Designing a minibinder against a gammaproteobacterial transcriptional regulator

The binder covers a surface made of a helix with both hydrophobic and charged side chains, the loop that follows it, and a short strand. The target is a predicted transcriptional regulator from Gammaproteobacteria, possibly a single domain of it.

Target sequence: MTTARIGVMPEHMIRRRMLAIAKGAYIPEPGEPKVWYASMKAASAVFSEENMNLLRIIDEKKPETVSELAELTGRAKSNLSVTLKNLEQKSLIRMVAGKGKAKKPVAMFTDVEIVISLAFERRFEALQVA

The starting design is a helical minibinder of 76 residues: SKEERERYKKYRKKKKEFREKYGDDVLEEIAKYAVEIYEKGSKKAKKKLARKLKDRYSEEEIDKILKEFIELVLGQ

Predicted complex (target, then binder):
């Protein structure tokens, strides 16, 4: 099981990094966080205790369907389906082929490292994107 | 490694194709709204971007461009 590394830094630095990458002025290093959030509040909304517990259940129990996961968690299937769609959109899970026509969730990671780094901030602040 | 080199070559090719297809002016407009769209799911920011590009692209095309931009930036 892999550990996700995500970054936190001010929004303007995230925008500078995105633009520099798109213009070819910056190539991310291997191991550099790919996903950056504008604040700890934004990051914690995604990597909440509830969401991380769900990833743990998915990884440990490996349900074959959303219905099985609903039973394991005691949550309504309709509510869970919305949650799983959101998590897939944010790359915390993938929905893959399971039993028959059903799709099953697969956790992309169970561990998260949050990076707040002055070195990265200084690098991205210095990027020339105009 | 050889696997990392192959990913890098593929990434560079996609980036070159994206820039040649859309140009720097489109990239700059997308970048202005990308964080708000990506982090907050802002429909207002997406509509603003669509209005800025409506003379060149439909809403469906803009959705595709946004997806390609995010994949490029995230290195996927």
């Amino acid at each position: 099981m892999t550990t996700a590394r995500i970054g936190v830094m001010p929004e303007h630095m995230i925008r500078r990094r995105m633009l520099a990458i798109a213009k070819g002025a910056y190539i991310p290093e291997p191991g550099e966080p790919k996903v950056w959030y504008a604040s700890m509040k934004a990051a914690s909304a995604v990597f909440s205790e509830e969401n991380m517990n769900l990833l743990r259940i998915i990884d440990e129990k490996k349900p074959e369907t959303v219905s099985e996961l609903a039973e394991l968690t005691g949550r309504a299937k309709s509510n869970l389906s919305v949650t799983l769609k959101n998590l897939e959109q944010k790359s915390l899970i993938r929905m893959v082929a399971g039993k028959g026509k059903a799709k099953k969730p697969v956790a992309m990671f169970t561990d998260v490292e949050i990076v707040i780094s002055l070195a990265f901030e200084r690098r991205f602040e210095a990027l020339q994107v105009a | 490694s050889k696997e990392e080199r192959e990913r890098y070559k593929k990434y560079r090719k996609k980036k070159k194709e994206f820039r040649e297809k859309y140009g720097d002016d489109v990239l700059e407009e997308i970048a202005k709204y990308a964080v708000e769209i990506y982090e907050k799911g802002s429909k207002k920011a997406k509509k603003k971007l669509a209005r800025k590009l409506k003379d060149r692209y439909s809403e469906e095309e803009i959705d595709k461009i946004l997806k390609e931009f995010i994949e490029l930036v995230l290195g996927q």

All structures and changes in binding described here are computed, with none measured by experiment. Each mutant is made from, and compared with, the best design so far, called the template.

1. What does K15R do in the binder's first helix, where the lysine rests against target G24? The mutant outperforms the starting design in silico by a wide margin and becomes the template. The arginine reaches target A22 and K23 as well as G24, and binder Y11 gains contact with target I21, including a backbone hydrogen bond. Binder V35 and L74 lose target M18 and V35, respectively. Arginine's broad guanidinium group probably suits the end of the target helix, where backbone carbonyls lie exposed.

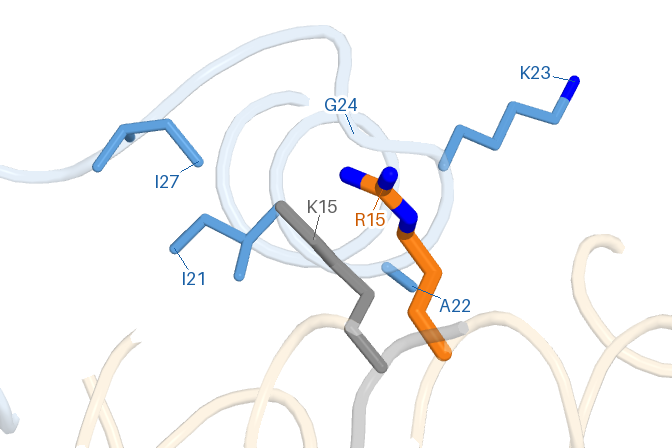
K15R beside target I21, A22, K23 and G24, with the old side chain gray, the new one orange and target residues blue. Dashes in these pictures mark polar contacts in a single prediction; the discussion ignores those that don't recur across predictions.

2. How do Y11L, R15L and G75N fare together? Binder Y11 touches target I21 and I27 and hydrogen-bonds to the target backbone, R15 covers target A22 through G24, and G75 has no stable partner. The prediction puts this mutant far behind. L11 loses steady contact, L15 lies against target I21 and A22, and N75 grazes target V35 and S91. Leucine's inability to form side-chain hydrogen bonds may matter, though the three effects cannot be separated.

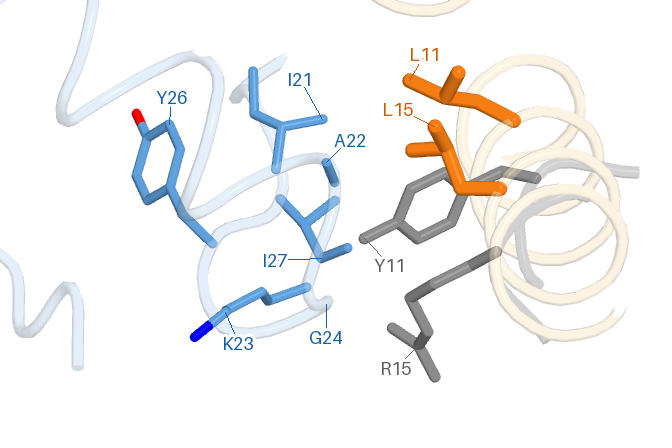
R15L and Y11L with target I21 through G24, Y26 and I27.

3. What comes of D24I, at a binder aspartate with no lasting target contact? The mutant underperforms heavily in silico and cannot be placed reliably on the target. The contacts do not explain this. Perhaps the start of the binder's second helix is sensitive to side-chain shape.

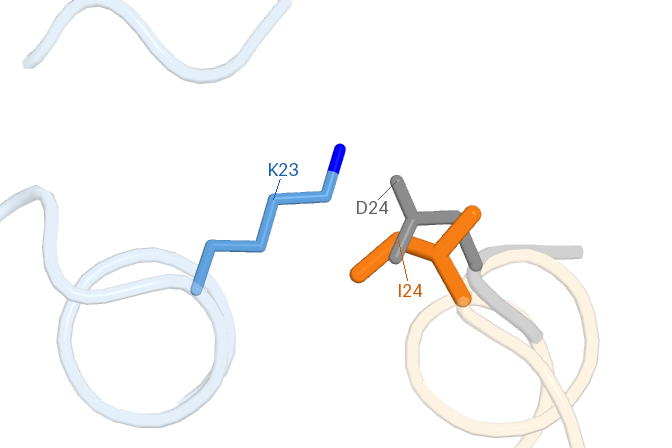
D24I near target K23, with the mutant superimposed on the template's pose.

4. What if A31S, V35I and L72M arrive at once? Binder A31 meets target L19, V35 sits against target E11, I14 and R15, and L72 touches target A22. This combination comes out far behind in the prediction, with no dependable binding arrangement. All three positions face the target helix, so added polarity or altered shape could upset a close fit, but no single substitution can be blamed.

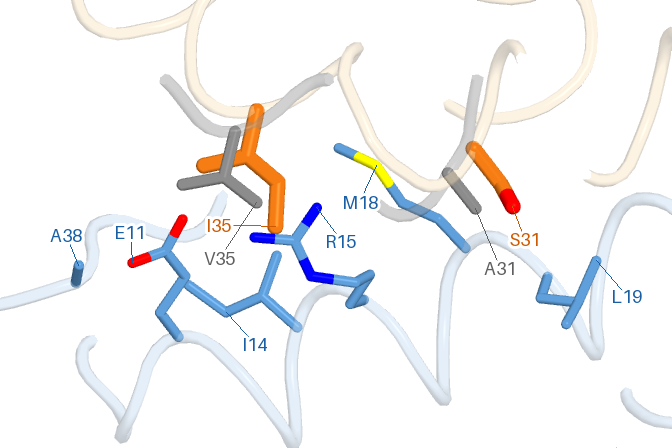
V35I and A31S with target E11, I14, R15, M18 and L19.

5. How does the interface respond to V73L, where the binder's fourth helix meets target M18? In silico, the mutant greatly underperforms the template. Its position on the target is too uncertain to give new contacts. Since both side chains are hydrophobic, shape is the likely issue: leucine may reach too far for a space that accommodates valine.

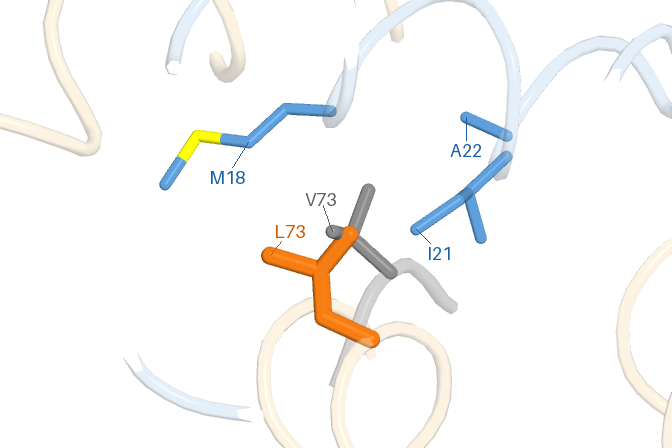
V73L beside target M18, I21 and A22.

6. What follows from K32I, at a binder lysine that only skims target R15? The mutant comes out a long way behind in the prediction, and no trustworthy complex emerges. So faint an original contact offers little explanation, although a hydrophobic group may be poorly suited to this polar edge.

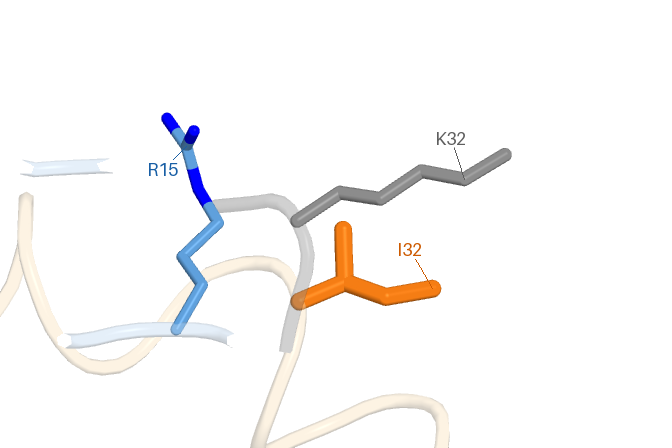
K32I next to target R15.

7. Where does L74D leave the design, given that the binder leucine just brushes target K34? It underperforms by a large margin in silico, without settling into a clear pose. Aspartate could in principle pair with that lysine, but it is also a poor helix former and costly to bury, either of which might outweigh the attraction.

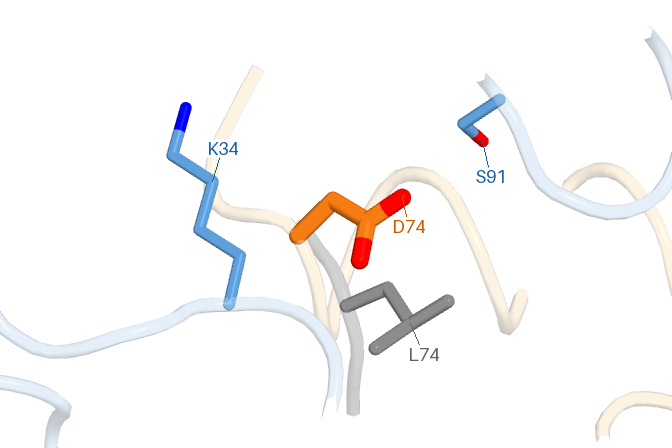
L74D with target K34 and S91.

8. What is the effect of Y8R, which replaces a binder tyrosine lying against target I27? The mutant comes out ahead in the prediction, so Y8R joins K15R in the template. R8 still touches target I27. Nearby, binder Y11 trades its backbone hydrogen bond with target I21 for one with Y26, while binder R15 gains one with I21. The benefit may come from this resettling of the first helix, since position 8 keeps the same partner.

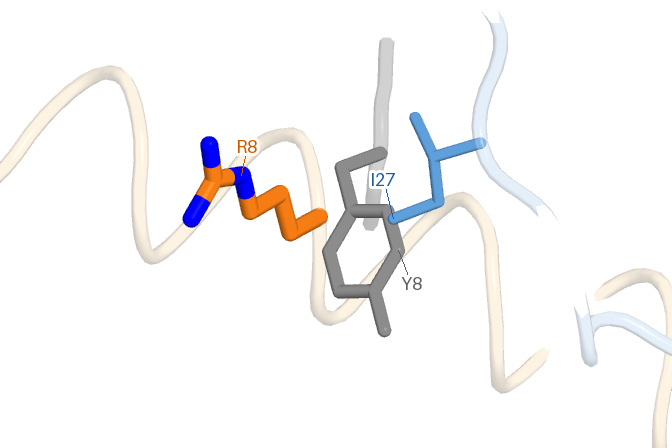
Y8R beside target I27, with the previous binder superimposed on the new pose.

9. What do Y11M, R12Y and E39M do in combination? Binder Y11 contacts target Y26, I27 and P28, and R12 grazes target G24 and I27. Binder E39 meets target Y37, A38 and A42, hydrogen-bonding to the A38 backbone. The mutant falls far behind in the prediction. M11 has no stable partner, Y12 touches target G24, and M39 instead contacts target V35. Losing backbone hydrogen bonds at both positions 11 and 39 is a plausible cause, though neither loss is tested alone.

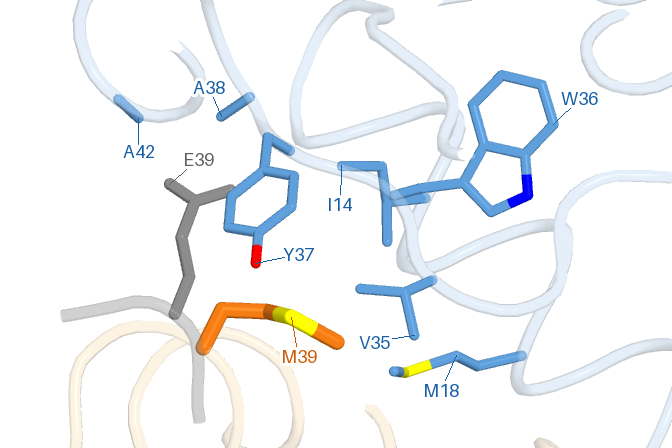
E39M with target V35, W36, Y37, A38 and A42.

10. How does D24E fare, now that the binder aspartate rests against target K23? It strongly underperforms in silico. The glutamate has no steady target contact, and binder Y11 and R15 lose their hydrogen bonds to target Y26 and I21, although binder R7 gains contacts along the loop. Negative charge alone appears insufficient, which suggests that aspartate's compact shape matters too.

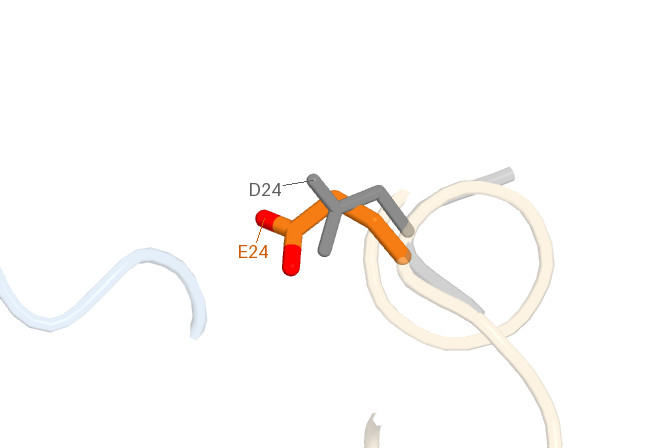
D24E, with the previous binder superimposed on the new pose and no target residue near enough to draw.

11. And what of D24Y, which puts an aromatic ring in place of that same aspartate beside target K23? The prediction leaves it far behind the template, with its placement unresolved. Together with the isoleucine and glutamate results, this points to a preference for a short acidic residue, perhaps for the sake of the binder's own local structure.

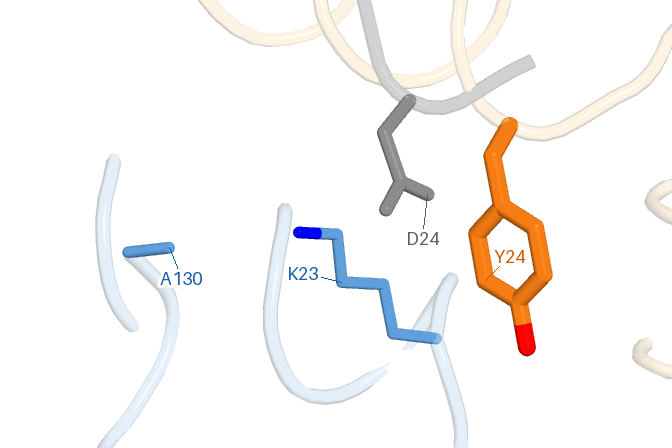
D24Y with target K23 and A130.

12. What happens with E36P, L72H and L74Q? Binder E36 has no regular partner, L72 lightly touches target I21 and A22, and L74 leans on target K34. This mutant outperforms the template in silico, and all three substitutions are carried forward. P36 grazes target E11, H72 settles against I21, and Q74 meets target V35. Binder R7 gains target P28 and P30, while binder Y11 and R15 each give up a backbone hydrogen bond. Polar side chains may seat the fourth helix better, or proline may adjust the second helix, but the credit cannot be divided.

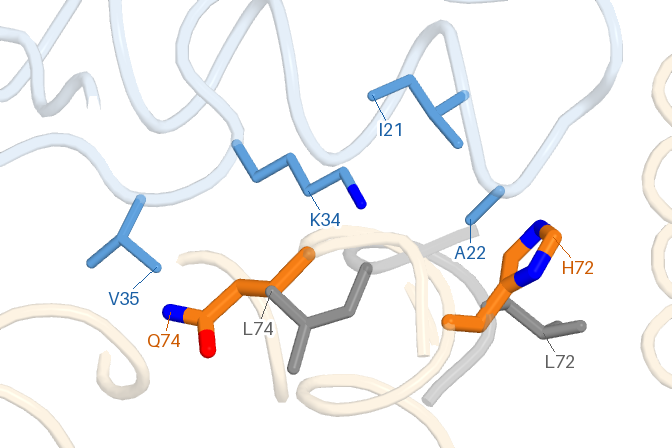
L74Q and L72H with target I21, A22, K34 and V35.

13. What does the charge reversal K32D bring, where the binder lysine makes glancing contact with target E11 and R15? The mutant comes out behind in the prediction. D32 does form a salt bridge with target R15, but binder Y38 loses target W36 and binder H72 loses target I21. The new ion pair may not repay those losses. Since isoleucine also fares poorly here, lysine's length or charge may serve a role the contacts do not reveal.

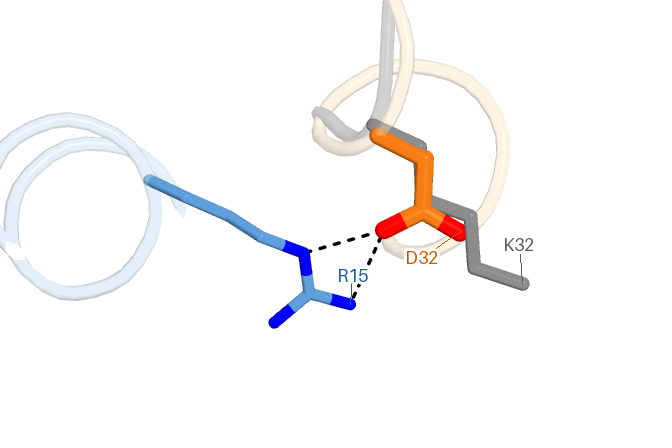
K32D next to target R15.

14. How do E4M, L27D and V35N work out as a set? Binder E4 skims target P30, L27 brushes target L19 and A22, and V35 lies against target E11 and I14. In silico the mutant underperforms severely, and its binding mode is uncertain. Making two hydrophobic positions in the second helix polar could disturb either the interface or the fold, though E4M may also contribute.

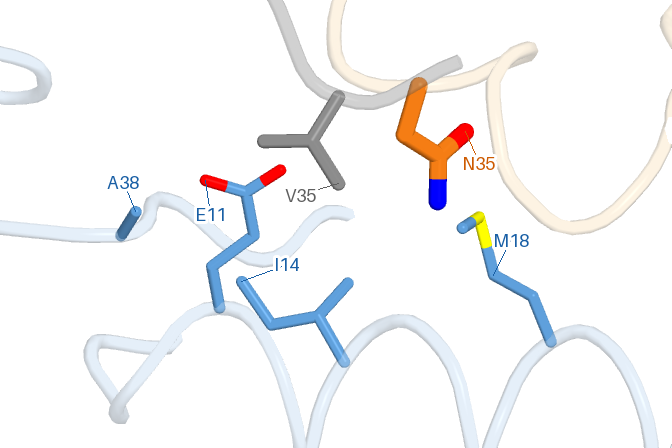
V35N with target E11, I14, M18 and A38, with the mutant superimposed on the template's pose.

15. What results from Y11F, D24F and F69L? Binder Y11 covers target I21, I27 and P28, D24 touches target K23, and F69 spans target M18 and A22. The mutant lands behind the template in the prediction. F11 and F24 retain those partners, but L69 keeps only M18, and binder Y38 loses target W36. The smaller residue at 69 may leave a gap, although the earlier results at position 24 make D24F a suspect too.

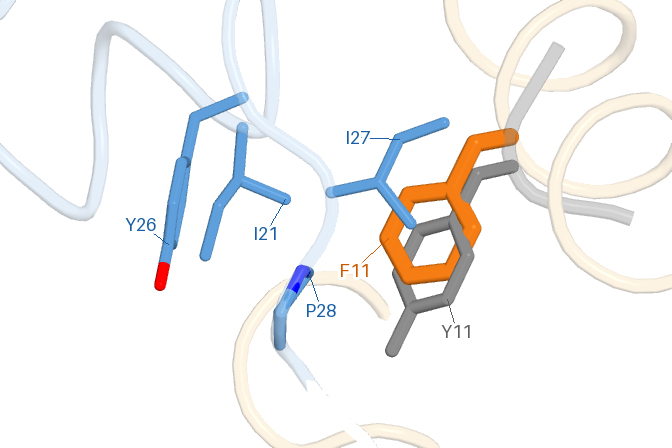
Y11F with target I21, Y26, I27 and P28.

16. How does R15H compare, replacing a binder arginine that contacts target K23 and G24 and hydrogen-bonds to the K23 backbone? It underperforms by a wide margin in silico. The histidine is modelled with hydrogen bonds to the backbone of target I21, A22 and G24, yet binder F18, D24 and Y38 lose target A22, K23 and W36, respectively. New local bonds need not improve the whole interface. Arginine may offer a combination of reach and a broad charged tip that lysine, leucine and histidine lack.

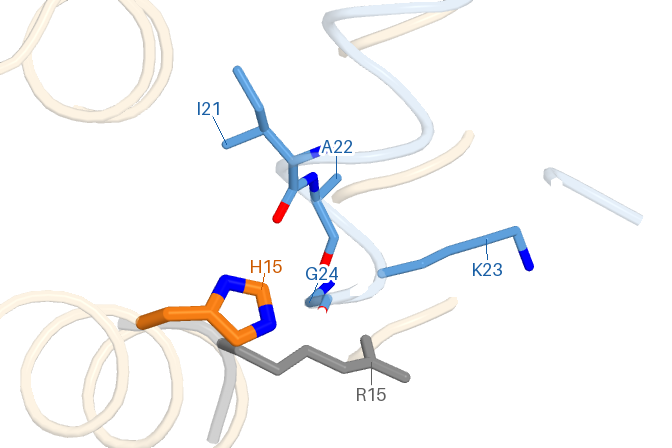
R15H beside target I21, A22, K23 and G24.

17. What does R8K do, where the binder arginine lies against target I27? The mutant comes out about level in the prediction, and the template keeps arginine. Lysine makes the same contact, suggesting that either long, positively charged side chain serves here.

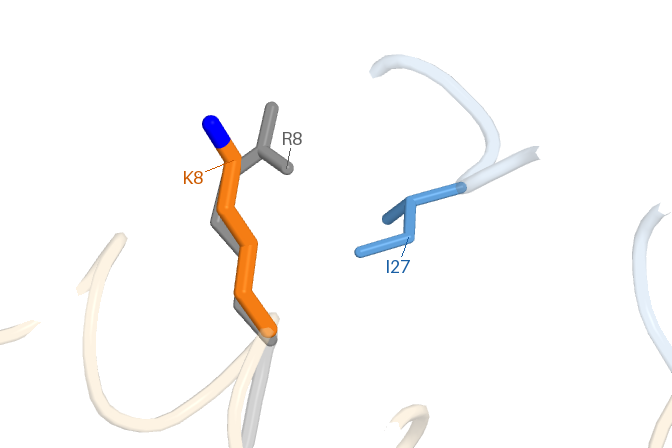
R8K beside target I27.

The best design overall is mutant 12, which carries Y8R, K15R, E36P, L72H and L74Q. It far outperforms the starting design in silico, and its interface is predicted with confidence.

Final sequence: SKEERERRKKYRKKRKEFREKYGDDVLEEIAKYAVPIYEKGSKKAKKKLARKLKDRYSEEEIDKILKEFIEHVQGQ

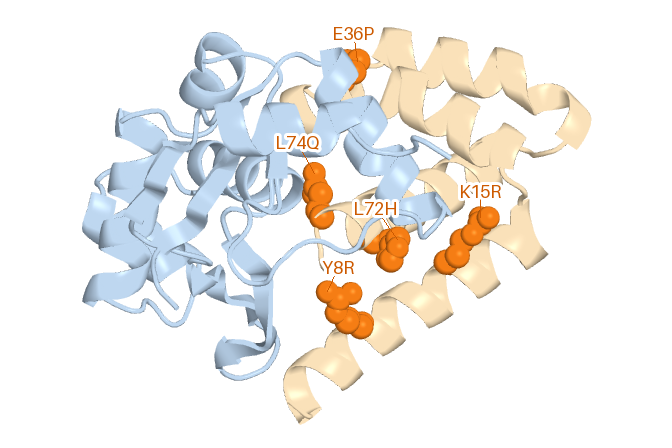
The final complex, with the target pale blue, the binder pale orange and side chains that differ from the start as orange spheres.

At the end of the target helix, around K23 and G24, the predictions favor arginine at binder position 15, the clearest gain from a single substitution. Along the following loop, they favor arginine or lysine at binder position 8, against target I27. An aromatic ring at position 11 maintains contacts with this loop that are lost in the mutants carrying leucine or methionine.

Along the target helix, the favored design fits binder A31 against target L19, V35 against target E11 and I14, and F69 and V73 against target M18. Polar contacts flank this patch: binder E28 forms a salt bridge with target K23, while binder R7, Y38 and E39 hydrogen-bond to the backbone of target P28, W36 and A38, respectively. Most of these roles rest on the modelled structure without an isolated test, and binder P36, H72 and Q74 are supported only as a group.

The predictions also favor keeping binder D24 and K32, despite their modest contacts. They argue against histidine at 15, leucine at 73 and aspartate at 74, and, less directly, against putting polar residues on the hydrophobic face of the second helix. An added salt bridge or hydrogen bond is best judged by what happens to the rest of the predicted interface.